# Antibody variants against a putative pre-16S rRNA nuclease

The target, a putative pre-16S rRNA nuclease from Planctomycetota, or possibly one domain of it: MRFLAVDFGEKRTGLAVCDEKETMAFPLTVLEGQGGLANRIAKIAKEEQAQGFVMGLPLNMDGTEGDRAARVRHFTEKLSQVTDLPVFFHDERLSSFEAENKLAGHLTRKKKKKHLDAVAAAGILESFLQKRREMPED

The starting antibody Fv: VH: QITLKESGPTLVKPTQTLTLTCTVSGFSLKYHSINWIRQPPGKALEWLGVIKLKGKKRYNAAFMSRLTITKDNSKNQVVLTMNNMDPVDTATYYCARQYNLSPSRSFDYWGQGTLVTVSS VL: DIQMTQSPSSLSASVGDRVTITCKASQDIRNYLAWYQQKPGKAPKLLIYDASFRKTGVPDRFSGSGYGTDFTFTISSLQPEDIATYFCQQGSRLPLTFGQGTKLEIK

The two are predicted to dock like this:
Amino acid sequence: MRFLAVDFGEKRTGLAVCDEKETMAFPLTVLEGQGGLANRIAKIAKEEQAQGFVMGLPLNMDGTEGDRAARVRHFTEKLSQVTDLPVFFHDERLSSFEAENKLAGHLTRKKKKKHLDAVAAAGILESFLQKRREMPED
Amino acid sequence: QITLKESGPTLVKPTQTLTLTCTVSGFSLKYHSINWIRQPPGKALEWLGVIKLKGKKRYNAAFMSRLTITKDNSKNQVVLTMNNMDPVDTATYYCARQYNLSPSRSFDYWGQGTLVTVSS
Amino acid sequence: DIQMTQSPSSLSASVGDRVTITCKASQDIRNYLAWYQQKPGKAPKLLIYDASFRKTGVPDRFSGSGYGTDFTFTISSLQPEDIATYFCQQGSRLPLTFGQGTKLEIK
Repeated sequence: MRFLAVDFGEKRTGLAVCDEKETMAFPLTVLEGQGGLANRIAKIAKEEQAQGFVMGLPLNMDGTEGDRAARVRHFTEKLSQVTDLPVFFHDERLSSFEAENKLAGHLTRKKKKKHLDAVAAAGILESFLQKRREMPED
Repeated sequence: QITLKESGPTLVKPTQTLTLTCTVSGFSLKYHSINWIRQPPGKALEWLGVIKLKGKKRYNAAFMSRLTITKDNSKNQVVLTMNNMDPVDTATYYCARQYNLSPSRSFDYWGQGTLVTVSS
Repeated sequence: DIQMTQSPSSLSASVGDRVTITCKASQDIRNYLAWYQQKPGKAPKLLIYDASFRKTGVPDRFSGSGYGTDFTFTISSLQPEDIATYFCQQGSRLPLTFGQGTKLEIK
């Protein structure tokens, strides 16, 4: 399944995609602002031929949901109003550090700063794909 | 308008096979998992199984040997087949849509249910 | 299998009362708990998902809380139309399992 991962942020939202065989995640782009964001993501999902979304769910250290998780859920409801693609939530706590370090090693300092949110989205997606390979569901 | 409707026989003899069809409208089976759940008279709900977006199936181990769930996305239909029916299988049978905006498994739309009686 | 135990099994209260129902899971289910309302002869209706989130269109008087194994469902001011059986459901592990229900009646 080809996924579009979304690392939602109020100022900037990172996007990443994977291949249909689910072997690797790639940073895609960063969207700035919230104006028409759900429609902009739905358009990119169509252009990328995505078959589902992976939404990063930012949990507290104890595994509970705080204000950031609530904002992600609210945005996901808006996204569902403009697209019928299935949504898969993924816990961000364990994925961002290791995946970001691996991806960041291939970027210059200037490109790293500009692409941080897309790299973070790719980290979320890579962690999600690894979990699917260990515990297959769909 | 999102709807699910169960159809099939309401009376089945012991040892016979039950076949129920869930017909859905207002959403695509390509993007939603459908679960089968039953409620024996006066008892708690029992989850029977699920058919997922790409056709993968998961069954409750208690029913796995006699249970088959299939679907046809083009006909908007999900079919439950349950072999070797017994009077204890008398229940109201529901199909339900799995809620997609949650990391857990809950059911946001249910069919009206159909009462299946198993007796001689 | 994860057992879901509700308390109380039945409850009688007056219009305007605060009603509280509890649900206990035999294992940690995080916040993967749903609450349903079922009226006689009708299909269940989803009220609360993921322990505390209200489904769209559900009145504000219905709420839920909890994490791990202990969960609470509350009706802040009971209305006549709230006569029903209420039950919880864990969505964490297969087989998915349901509480036995709490029958709510108006005095």

The site spans a target helix bearing R73, E77 and S80, a strand bearing F89, and loops that include G63–E65, D84–P86 and E137. Numbering is sequential along each chain. All structures and changes in binding here come from computation, not measurement. The starting Fv serves as the current lead until a design outranks it.

## Light-chain R30H

Before light-chain R30H goes on the order sheet, is it expected to hurt binding? Yes, severely. The CDR-L1 arginine lies near target R93, so removing it might seem to relieve repulsion. Yet the histidine design finds no reliable binding position, which the contacts do not explain.

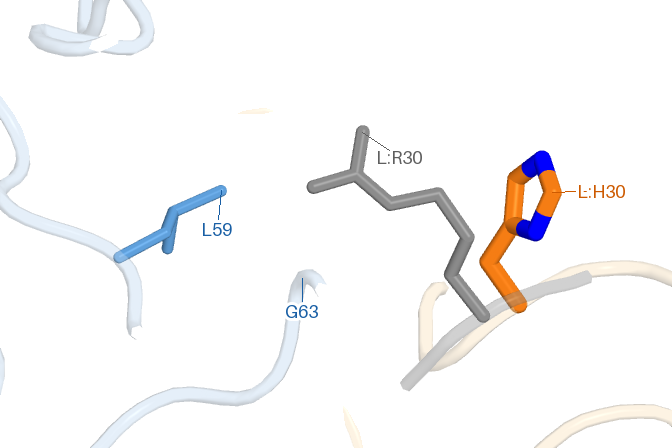
Light-chain R30H with target L59 and G63, showing the old side chain in gray, the new in orange and target residues in blue. In every panel, a dashed line is a polar contact in that particular model; the text counts only contacts that most of the models share.

## Heavy-chain N100I

Would heavy-chain N100I be preferred over the current lead? No, the lead is predicted to bind far better. This CDR-H3 asparagine only grazes target V87 and F89, but with isoleucine the complex becomes uncertain. A branched, nonpolar side chain may fit poorly beside the strand.

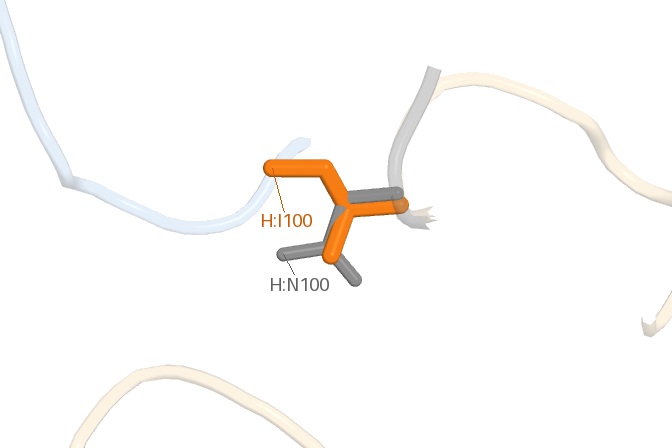
Heavy-chain N100I, laid onto the lead's pose, with no target residue close enough to draw.

## Light-chain N31K/F53Y

Would light-chain N31K/F53Y be a step backward? Yes, predicted binding worsens sharply. Light-chain N31 in CDR-L1 hydrogen-bonds to target E65, while F53 in CDR-L2 rests against target E65 and R73. The variant has no dependable pose, and neither mutation can be blamed alone.

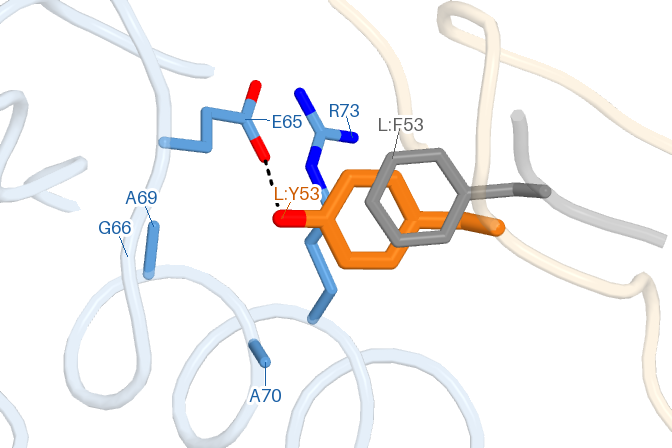
Light-chain F53Y with target E65, G66, A69, A70 and R73.

## Heavy-chain K56N

Does heavy-chain K56N hurt binding? No, it is modelled as essentially neutral. The CDR-H2 lysine hydrogen-bonds to the backbone of target P136, whereas asparagine merely brushes target E137. That bond appears dispensable, and the lead stays unchanged.

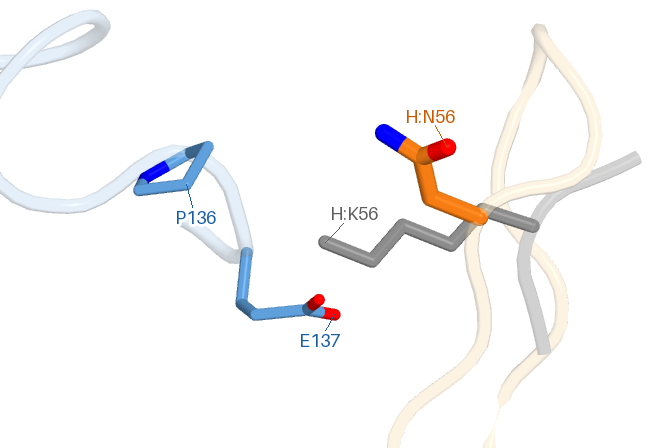
Heavy-chain K56N with target P136 and E137.

## Heavy-chain K54M and light-chain F53N

Would heavy-chain K54M with light-chain F53N engage the target better? No, the prediction strongly favors the current lead. There, the CDR-H2 lysine touches target M1 and the phenylalanine covers target E65 and R73. The variant cannot be placed reliably, perhaps for want of the ring, though the two effects are inseparable.

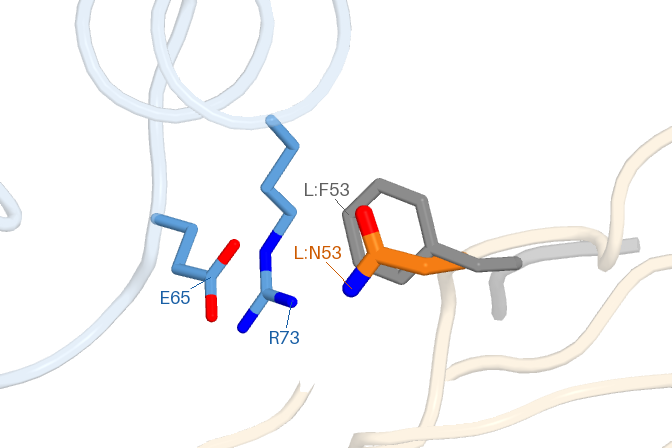
Light-chain F53N with target E65 and R73.

## Heavy-chain Y31W and light-chain F53Q

Would heavy-chain Y31W with light-chain F53Q set the binder back? Yes, computed binding falls steeply. The CDR-H1 tyrosine lies against target D84, L85 and P86. Tryptophan might crowd that loop, or glutamine might poorly replace the ring beside target R73. No convincing complex emerges to distinguish these possibilities.

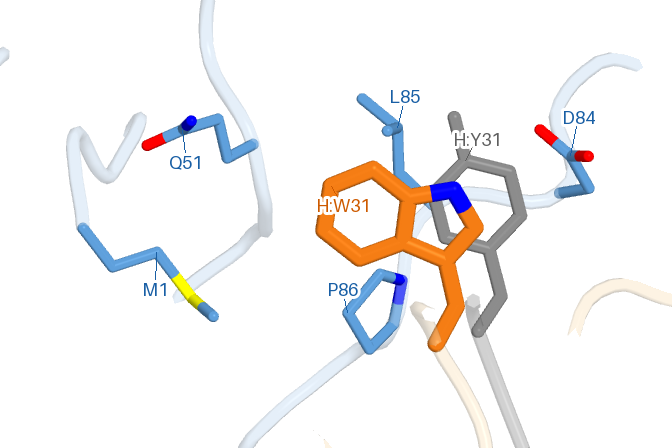
Heavy-chain Y31W with target M1, Q51 and D84–P86.

## Heavy-chain Y31W and light-chain Y49R

Before ordering heavy-chain Y31W with light-chain Y49R, should we expect binding to suffer? Yes, greatly. Light-chain Y49, a framework residue, hydrogen-bonds to target E77. Arginine could in principle pair with that acid, but the design has no trustworthy pose. Heavy-chain Y31W is again a suspect, though not isolated.

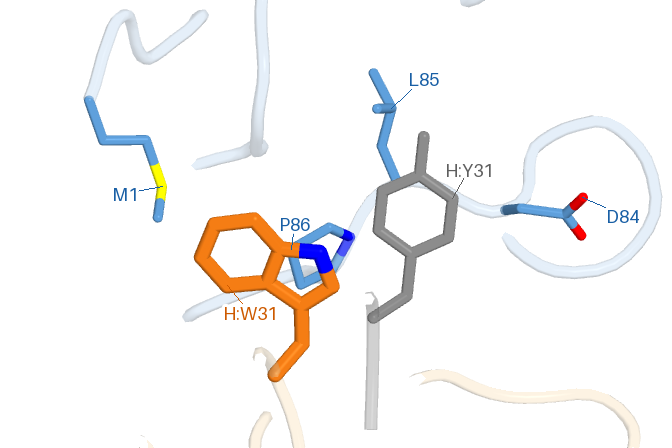
Heavy-chain Y31W with target M1 and D84–P86.

## Heavy-chain N100S/P103Y

Is heavy-chain N100S/P103Y preferable to the current lead? No, the lead's predicted binding is much stronger. In CDR-H3, the proline sits against target F89 and the asparagine skims the same strand. Replacing both leaves the docking uncertain, possibly by reshaping the loop or adding too much bulk.

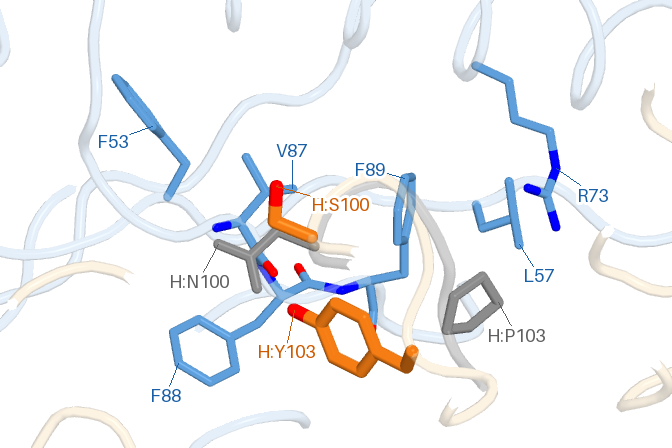
Heavy-chain N100S/P103Y, laid onto the lead's pose, with target residues including R73 and V87–F89.

## Light-chain F53W

Would light-chain F53W be a step backward? No, it is a predicted step forward. Phenylalanine contacts target E65 and R73, while tryptophan lies along target A70, R73 and H74. The broader ring probably covers the helix better, and aromatic faces generally suit arginine. This design becomes the current lead.

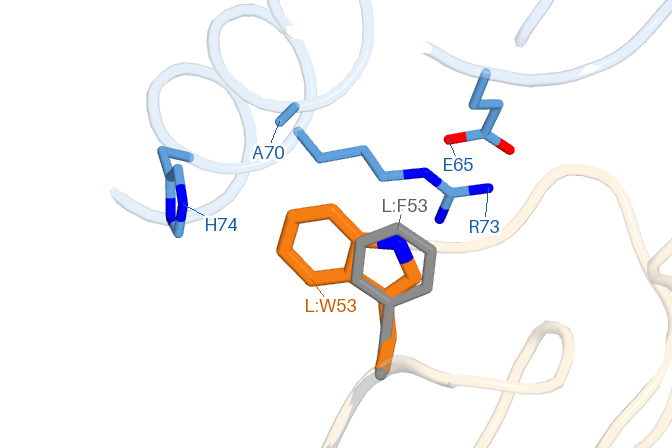
Light-chain F53W with target E65, A70, R73 and H74.

## Heavy-chain K54R/P103I

Does adding heavy-chain K54R/P103I harm binding? No, it is predicted to help. The lysine rests on target M1 and D138, whereas arginine only skims those residues and Q51. Isoleucine keeps proline's contact with target F89 and may fit that hydrophobic surface better, although neither mutation is tested alone. Both are carried forward.

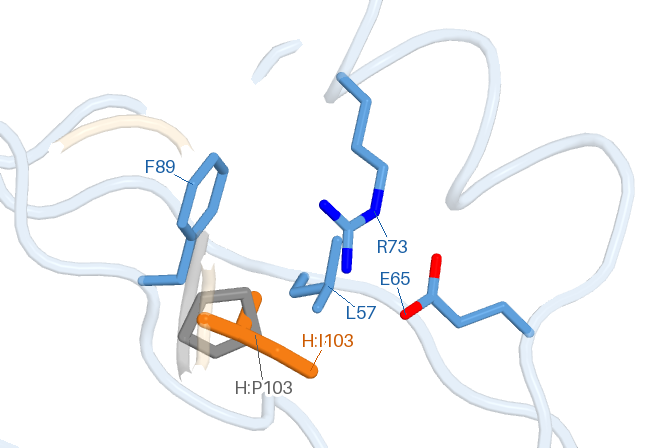
Heavy-chain P103I with target L57, E65, R73 and F89.

## Light-chain W53D

Would light-chain W53D be the preferred design? No, the current lead is expected to bind far better. Aspartate removes the ring covering target A70, R73 and H74, and no reliable pose remains. Surface coverage seems to matter more here than a charge complementary to the arginine.

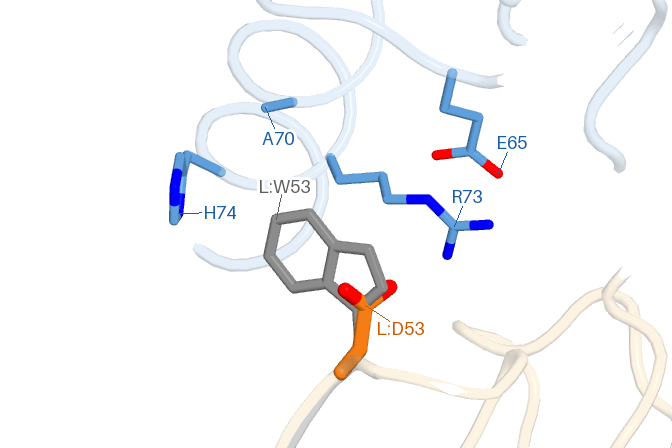
Light-chain W53D, laid onto the lead's pose, with target E65, A70, R73 and H74.

## Heavy-chain L101V

Does heavy-chain L101V lose ground? Yes, modelled binding is much worse. This CDR-H3 leucine nestles against target E77, S80 and V87, while valine only brushes target R73 and F89. The shorter side chain probably cannot bridge helix and strand.

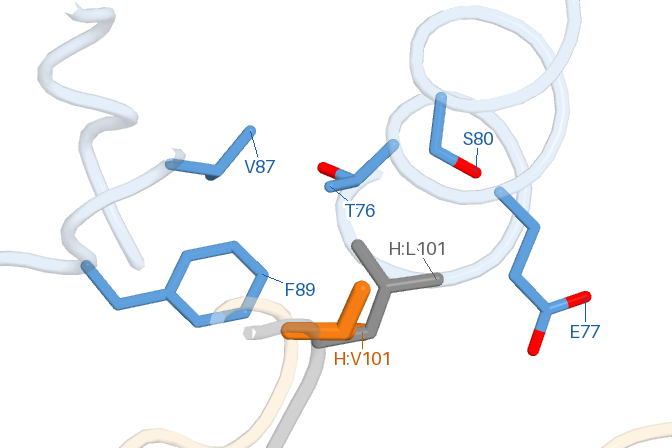
Heavy-chain L101V with target T76, E77, S80, V87 and F89.

## Light-chain T56A

If light-chain T56A goes on the order sheet, should we expect weaker binding? No, the prediction is essentially neutral. The CDR-L2 threonine hydrogen-bonds to target E77, which alanine hardly reaches. Heavy-chain L53 gains contact with target F88, so the lost bond may be either minor or offset. The lead keeps threonine.

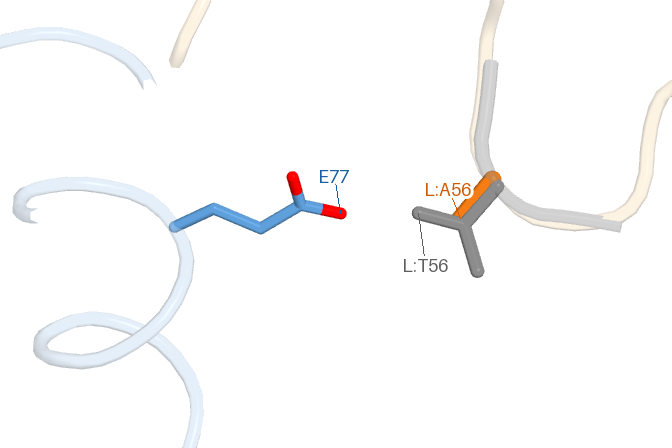
Light-chain T56A with target E77.

## Heavy-chain H32R/S33D

Would heavy-chain H32R/S33D be preferred over the current lead? Yes, it is predicted to bind better. Neither original CDR-H1 residue touches the target consistently. Arginine forms a salt bridge with target D84 and hydrogen-bonds to its backbone, while the new aspartate makes no lasting contact.

Nearby, heavy-chain L53 reaches target M1, and heavy-chain R54 pairs with target E22 while approaching the like-charged target R132. The grip on target D84 plausibly explains the gain, but the mutations are not separated. Both join the lead.

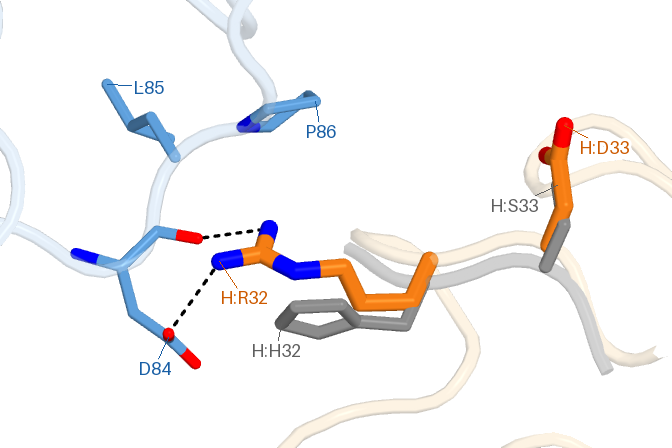
Heavy-chain H32R/S33D with target D84, L85 and P86.

## Light-chain T56K

Would light-chain T56K be a step backward? No, predicted binding more or less stands still. Lysine trades the hydrogen bond to target E77 for glancing contact with E77 and Q81, forming no salt bridge. Heavy-chain R54 also loses both its attraction to target E22 and its proximity to target R132. The mutation is not kept.

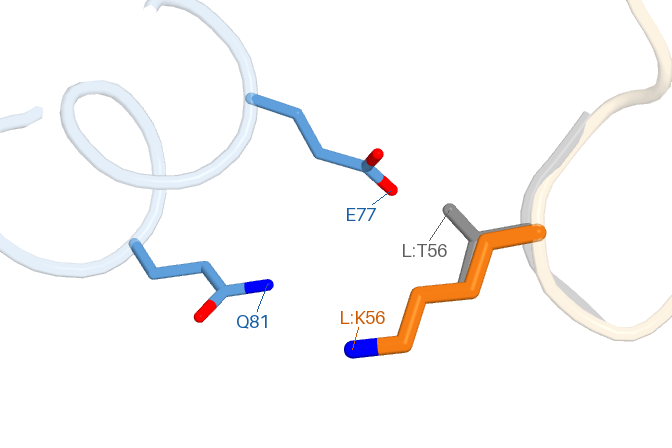
Light-chain T56K with target E77 and Q81.

## Heavy-chain R54E

Does heavy-chain R54E hurt binding? No, the computed result is about the same. Arginine touches target M1 and pairs with target E22, whereas glutamate holds no consistent contact. Repulsion from target R132 may cancel what arginine gains, or the position may simply matter little. The lead is unchanged.

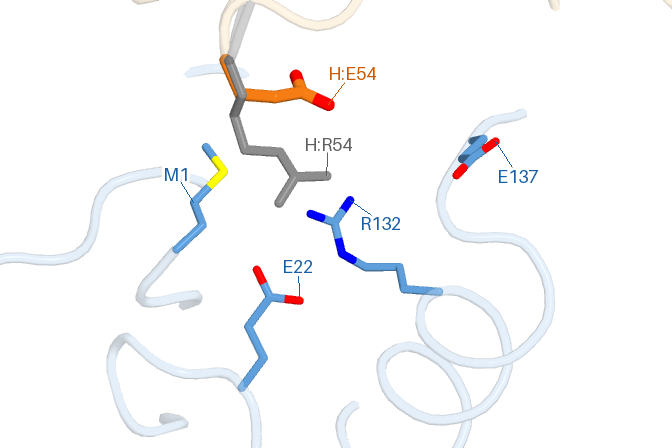
Heavy-chain R54E with target M1, E22, R132 and E137.

## Heavy-chain R54K and light-chain W53Y

Would heavy-chain R54K with light-chain W53Y be preferred over the current lead? No, neither design is predicted to bind better. Lysine keeps only the contact with target M1. Tyrosine loses target H74 but retains A70 and R73, and both touches and hydrogen-bonds to target E65. Heavy-chain L101 adds a backbone hydrogen bond to target R73 and contact with V87. These changes may balance, and the lead stands.

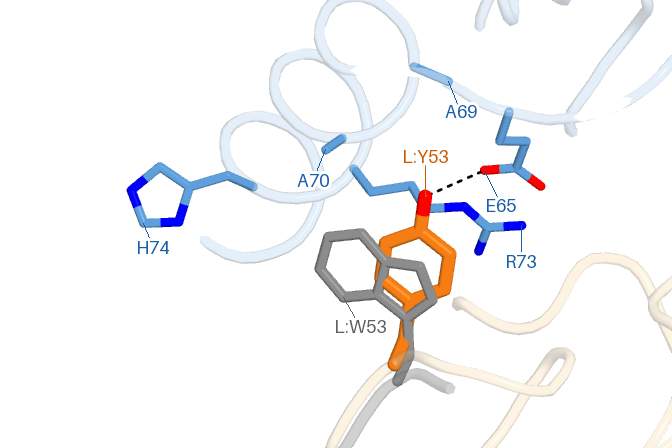
Light-chain W53Y with target E65, A69, A70, R73 and H74.

## Heavy-chain H32R/S33D/K54R/P103I and light-chain F53W

The best design overall carries these mutations, has a confidently modelled interface, and is predicted to bind far better than the start.

Its sequence: VH: QITLKESGPTLVKPTQTLTLTCTVSGFSLKYRDINWIRQPPGKALEWLGVIKLRGKKRYNAAFMSRLTITKDNSKNQVVLTMNNMDPVDTATYYCARQYNLSISRSFDYWGQGTLVTVSS VL: DIQMTQSPSSLSASVGDRVTITCKASQDIRNYLAWYQQKPGKAPKLLIYDASWRKTGVPDRFSGSGYGTDFTFTISSLQPEDIATYFCQQGSRLPLTFGQGTKLEIK

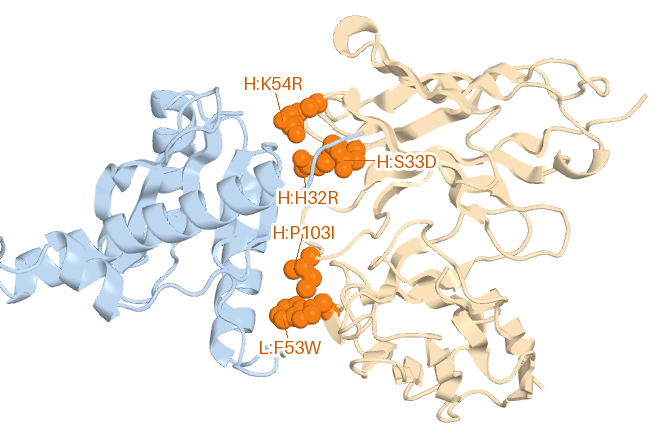
The whole final complex, with the target pale blue, the binder pale orange and side chains that differ from the start as orange spheres.

## What this target wants from a binder

Along the target helix, the predictions favor an aromatic ring at light-chain 53, with tryptophan ahead of phenylalanine and tyrosine workable in one combination. They also favor leucine's reach at heavy-chain 101. Light-chain D50 supplies an acid for target R73, while light-chain N31 and Y67 hydrogen-bond to the neighboring loop.

Against the target strand, the favored design has heavy-chain N100 hydrogen-bonding to the backbone of target V87, and aliphatic heavy-chain I103 on target F89. At the target's D84–P86 loop, it uses heavy-chain Y31 for packing and R32, accompanied by D33, for charge pairing.

Heavy-chain 54 and 56 and light-chain 56 appear tolerant. The predictions argue against losing the ring at light-chain 53, shortening heavy-chain L101, or introducing heavy-chain N100I or light-chain R30H. Heavy-chain Y31W and P103Y and light-chain N31K and Y49R also warrant caution, though the evidence against them comes only from paired mutations.